The target is a CUB domain of human cubilin.

Target sequence: CGGTFYMAEGIFNSPGYPDIYPPNVECVWNIVSSPGNRLQLSFISFQLEDSQDCSRDFVEIREGNATGHLVGRYCGNSFPLNYSSIVGHTLWVRFISDGSGSGTGFQATFMKI

Starting nanobody, numbered sequentially along the chain: QVQLVESGGGLVRTGGSLRLSCAASGSTFKPTLMKWYRQAPGLQREWIATIFLSGGVYYASSVEGRFTGSRENEETVYLYLNNLEPEDTAVYYCEVDVAFETPSYWGQGTQVTVSS

All structures and binding outcomes here come from computational prediction, not measurement.

## Position 103

Problem: What does P103E do in the nanobody's CDR3?

Solution: It is computed to be favorable and becomes the running best. Proline and glutamate both only graze the target's N82, so the contacts don't explain the gain.

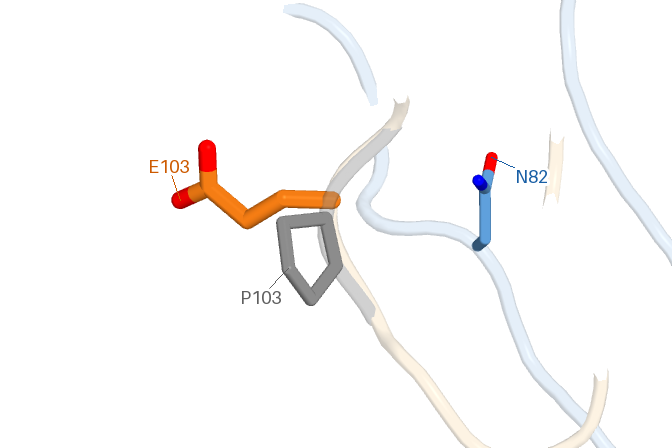
P103E beside target N82, with the old side chain gray, the new one orange and target residues blue. Only one of the repeated predictions is pictured each time, with dashes for its possible hydrogen bonds; only those that persist from model to model count as bonds in the text.

## Position 102

Problem: How does the neighboring CDR3 mutation T102P fare?

Solution: The prediction is essentially unchanged, and T102 stays. Proline, like threonine, rests against target L81 and shares a main-chain hydrogen bond with N82, suggesting that the threonine hydroxyl is dispensable.

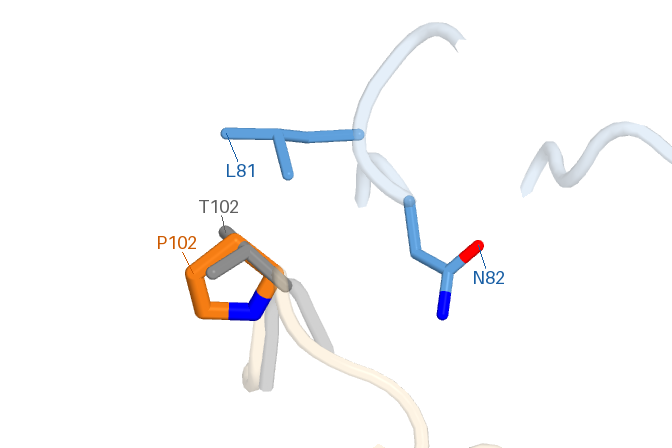
T102P with target L81 and N82.

## Positions 58 and 102

Problem: What happens with Y58W in CDR2 plus T102Y?

Solution: This variant is a far poorer predicted binder and is dropped. Position 58 still meets target I11, and position 102 keeps its contacts with L81 and N82, but the nanobody's T32 stops packing against Q40. The added bulk may disturb the fit, though neither mutation can be blamed alone.

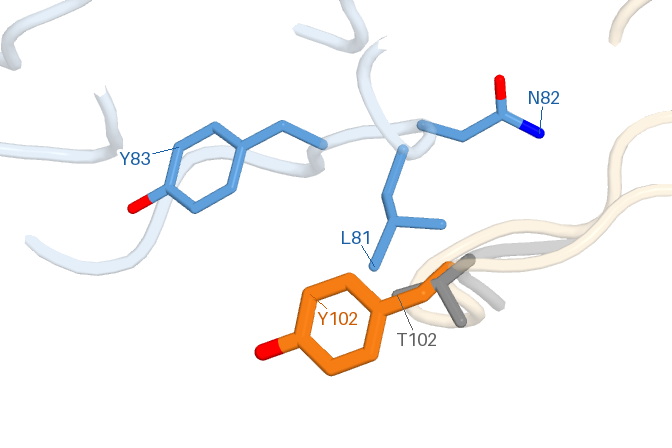
T102Y with target L81, N82 and Y83.

## Positions 29 and 35

Problem: How do F29G and K35R fare together in CDR1?

Solution: The pair comes out ahead in the prediction, and both join the running best. Neither residue at 29 has a steady target contact. Lysine at 35 only brushes target S42, F43 and I44, whereas arginine hydrogen-bonds to S42 and packs against I44. Its longer reach may contribute, but the mutations are not tested separately.

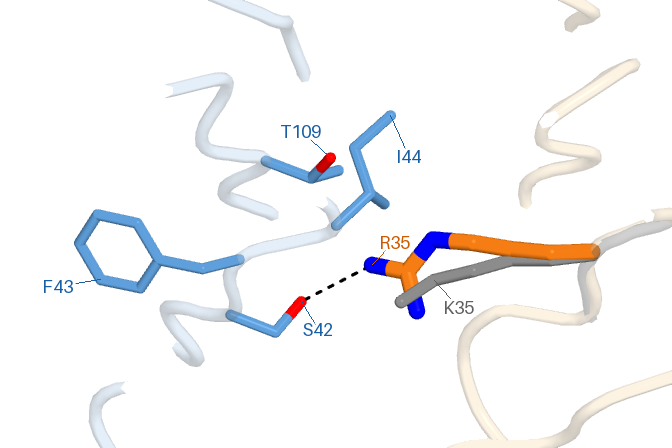
K35R with target S42, F43, I44 and T109.

## Aspartate at 54

Problem: What is the effect of S54D in CDR2?

Solution: It is expected to hurt badly, so S54 stays. Serine hydrogen-bonds to target E9, while the aspartate variant cannot be placed on the target with confidence. Repulsion between the negative charges is a plausible cause.

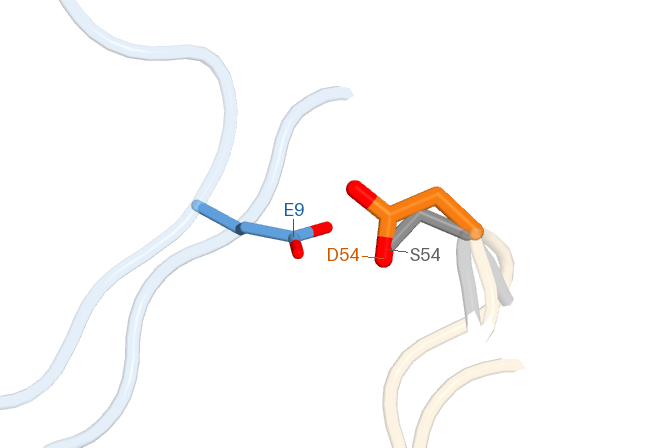
S54D near target E9, with the variant laid onto the earlier design's pose.

## Glycine at 54

Problem: What about S54G at the same spot?

Solution: Glycine is computed to be unfavorable and is set aside. The hydrogen bond to target E9 disappears, with no steady contact in its place. Since glycine brings no charge, the serine hydroxyl itself appears to matter.

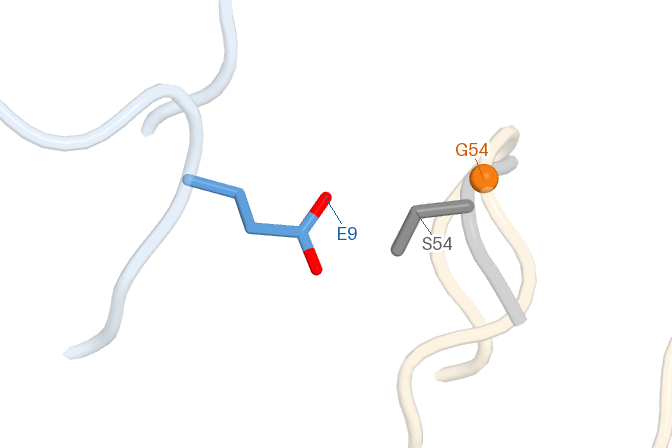
S54G near target E9.

## Threonine at 54

Problem: And how does S54T compare?

Solution: It comes out level in the prediction, leaving serine in place. Threonine keeps the hydrogen bond to target E9 and also packs against it. All the variants here fit a preference for a hydroxyl facing that glutamate.

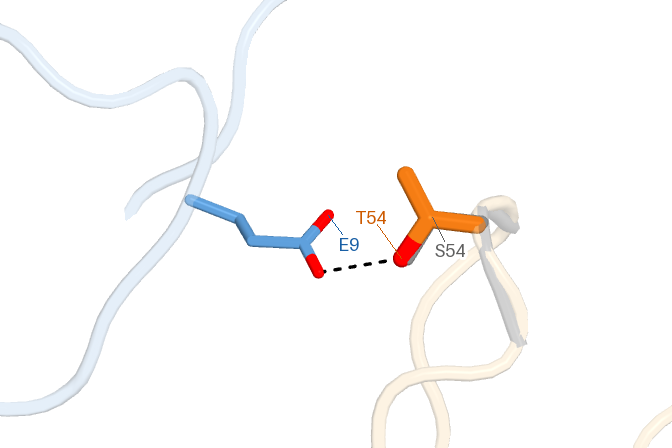
S54T with target E9.

## Position 56

Problem: What does G56R do, a little further along CDR2?

Solution: It is computed to be neutral and is not kept. Arginine could in principle form a salt bridge with target E9 but, like glycine, only skims it. A nearby opposite charge does not guarantee an interaction.

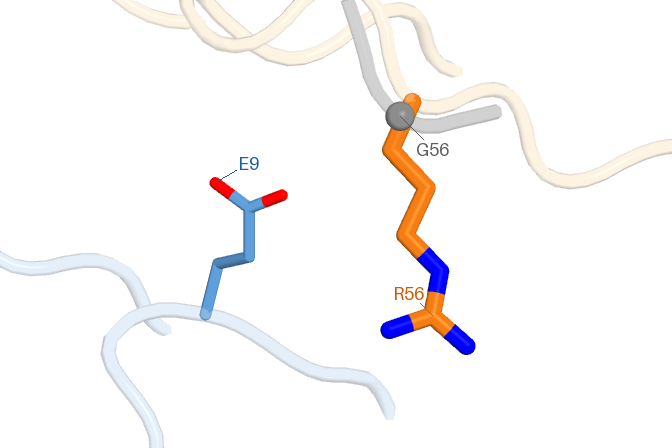
G56R near target E9.

## Tyrosine at 52

Problem: How does the CDR2 mutation F52Y fare?

Solution: It falls far behind in the prediction, and F52 stays. Phenylalanine packs against target E9, G10, T109 and M111. Tyrosine still rests on E9 and M111, but trades the other packing for hydrogen bonds to T109 and the G10 backbone. The nanobody's L33 also loses touch with T109. The new bonds may not repay the cost of burying a hydroxyl at a site that suits a nonpolar ring.

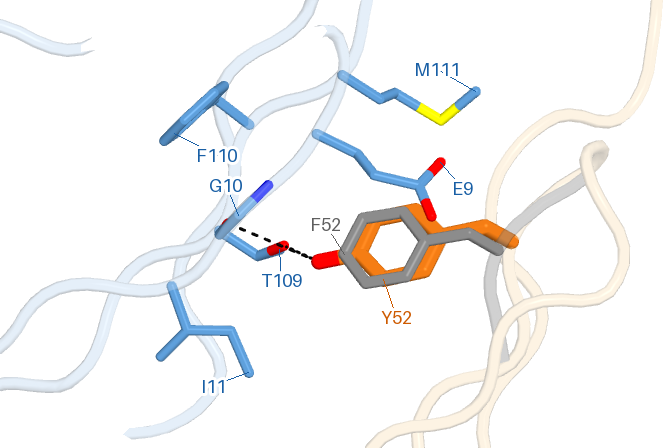
F52Y with target E9, G10, I11, T109, F110 and M111.

## Position 97

Problem: What follows from D97L in CDR3?

Solution: The variant is a better predicted binder and becomes the running best. Aspartate hydrogen-bonds to target S42 and N82, while leucine packs against Q40 and N82. Elsewhere, the nanobody's R35 gains a hydrogen bond to T109, and its F52 loses contact with G10. Leucine may suit this polar patch because it covers the surface without the cost of stripping water from a charge.

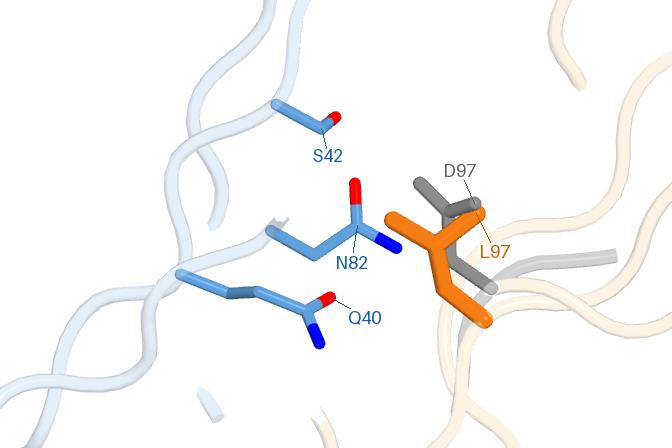
D97L with target Q40, S42 and N82.

## Position 102 again

Problem: What happens when T102G removes a CDR3 side chain?

Solution: The prediction hardly moves, so threonine remains. Glycine gives up packing on target L81, but its backbone keeps the main-chain link to N82 and adds further hydrogen bonding there. As with proline, the backbone seems to do the main work.

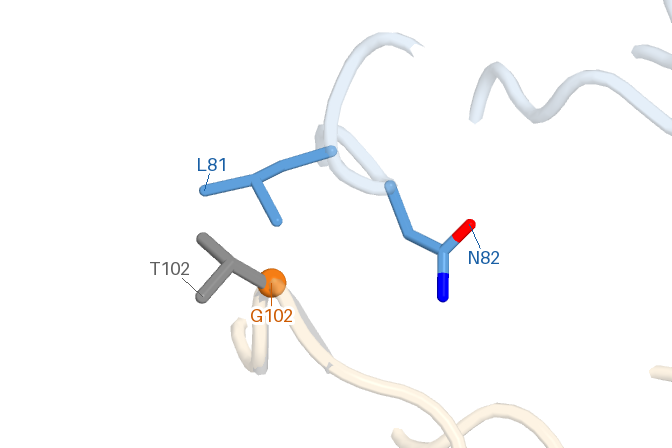
T102G with target L81 and N82.

## Positions 32 and 35

Problem: How does CDR1 respond to T32S with R35K?

Solution: The combination is expected to hurt and is discarded. Serine keeps the hydrogen bond to target Q40 and the contact with M111, but no longer packs on Q40 or I113. Lysine holds on to S42 but loses T109 and I44, and the nanobody's L33 also leaves T109. Thinner packing may be responsible, though each mutation's share is unknown.

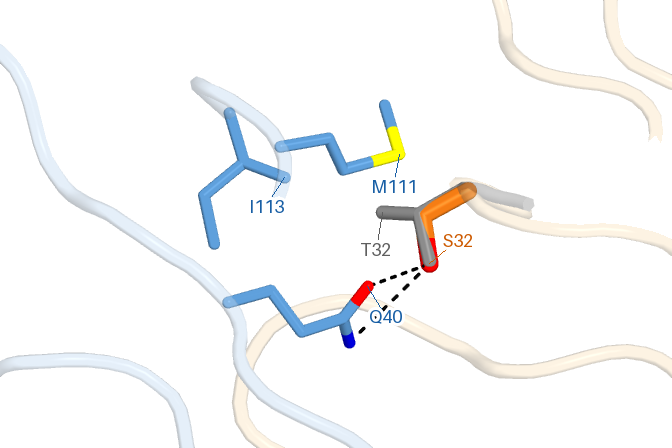
T32S with target Q40, M111 and I113.

## Positions 35 and 101

Problem: What about R35N in CDR1 with E101Q in CDR3?

Solution: Together they are computed to be about neutral, and neither is kept. Asparagine loses arginine's contacts with target S42, T109 and I44. Position 101 stays marginal, brushing N82 and now S84. The nanobody's L33 leaves T109, but its W47 gains packing on Q107 and its F52 on G10 and I11. These gains may compensate, so arginine does not look indispensable.

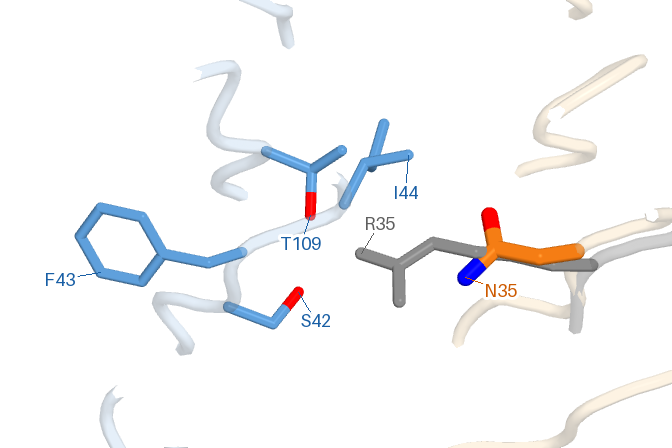
R35N with target S42, F43, I44 and T109.

## Asparagine at 52

Problem: What does F52N do in CDR2?

Solution: It is computed to be strongly unfavorable and is dropped. Asparagine keeps none of the ring's packing on target E9, T109 and M111, and the nanobody shifts. Its T32 leaves I113, L33 trades M111 for S42, and R35 moves from S42 to F79 and the F43 backbone. The phenyl ring appears to anchor the pose.

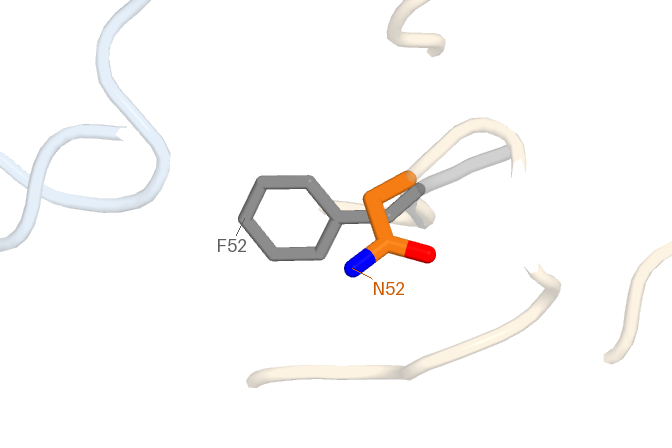
F52N, with the old binder laid onto the new pose and no target residue close enough to draw.

## Position 98

Problem: How does V98N in CDR3 compare with the running best?

Solution: It is a poorer predicted binder, so valine stays. The backbone hydrogen bond to target Q40 survives, and the nanobody's F52 regains G10, but its L53 loses packing on M111 and its L97 on Q40. Valine may help indirectly by holding the loop in shape.

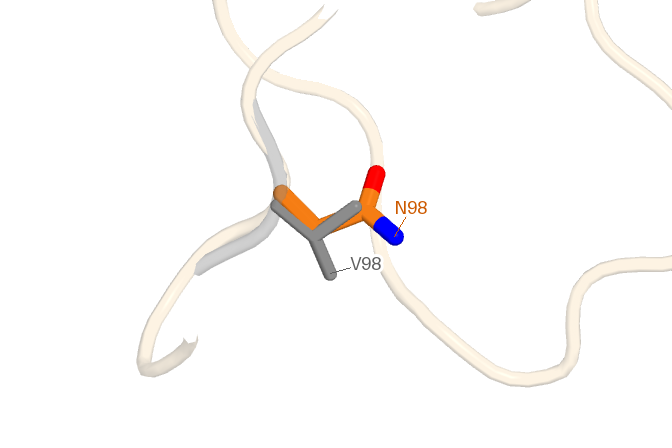
V98N, with no target residue close enough to draw.

## Position 104

Problem: What is the effect of S104T in CDR3?

Solution: The variant comes out far behind in the prediction and is not kept. Serine hydrogen-bonds to target N82, which threonine scarcely reaches, although the nanobody's T102 gains a backbone bond to that residue. The extra methyl may turn the hydroxyl away. A swap tolerated at 54 need not be tolerated elsewhere.

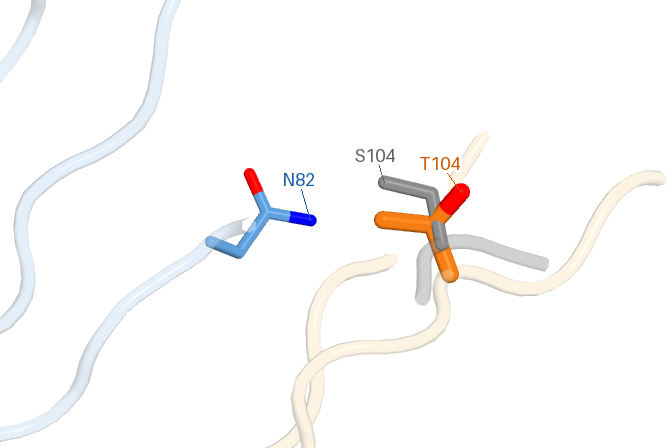
S104T with target N82.

## Position 58

Problem: How does Y58I fare in CDR2?

Solution: It is expected neither to help nor to hurt, and tyrosine stays. Isoleucine also packs against target I11, so an aromatic ring seems optional. The nanobody's L33 loses contact with T109 at no evident cost.

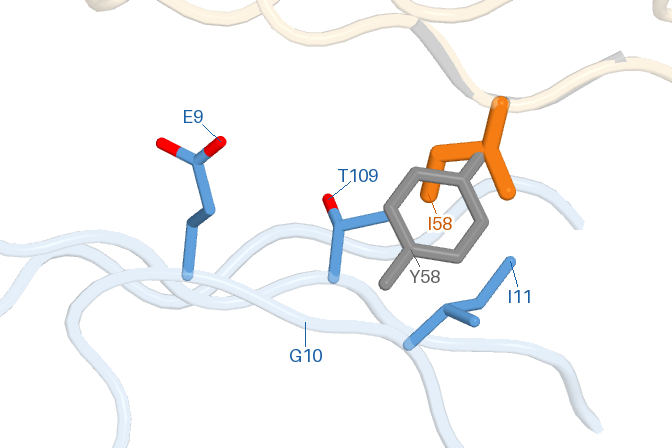
Y58I with target E9, G10, I11 and T109.

## What this target wants

The best design overall carries F29G, K35R, D97L and P103E. It is a far better predicted binder than the start, with a confidently modelled interface.

Final sequence: QVQLVESGGGLVRTGGSLRLSCAASGSTGKPTLMRWYRQAPGLQREWIATIFLSGGVYYASSVEGRFTGSRENEETVYLYLNNLEPEDTAVYYCEVLVAFETESYWGQGTQVTVSS

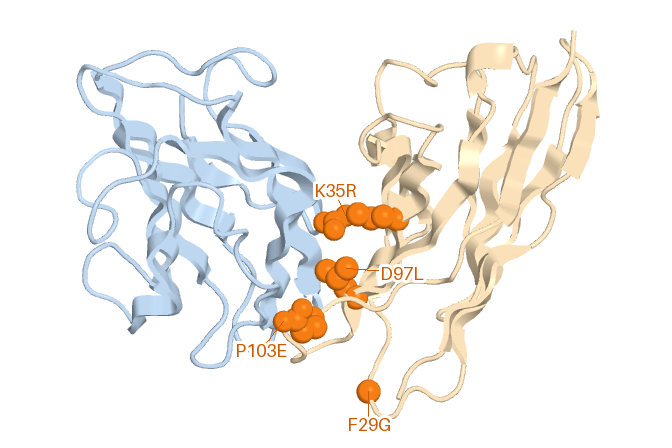
The final complex, with the target pale blue, the nanobody pale orange and side chains that differ from the start as orange spheres.

On the target's strands, the predictions favor phenylalanine at nanobody position 52, against E9, T109 and M111, and serine or threonine at 54, facing E9. Tyrosine or isoleucine at 58 can cover I11. R35 reaches S42, I44 and T109, and T32 meets Q40, M111 and I113, though neither is tested alone. The nanobody's L33, W47, L53 and F100 supply further hydrophobic packing but are never varied.

In CDR3, the predictions favor leucine over aspartate at 97, against target Q40 and N82, along with valine at 98 and serine at 104 to bond with N82. Glutamate is preferred to proline at 103 for unclear reasons. Position 102 binds N82 through its backbone and accepts threonine, proline or glycine.

The predictions argue against polar replacements at 52, aspartate or glycine at 54, asparagine at 98 and threonine at 104, as well as the pairings Y58W with T102Y and T32S with R35K.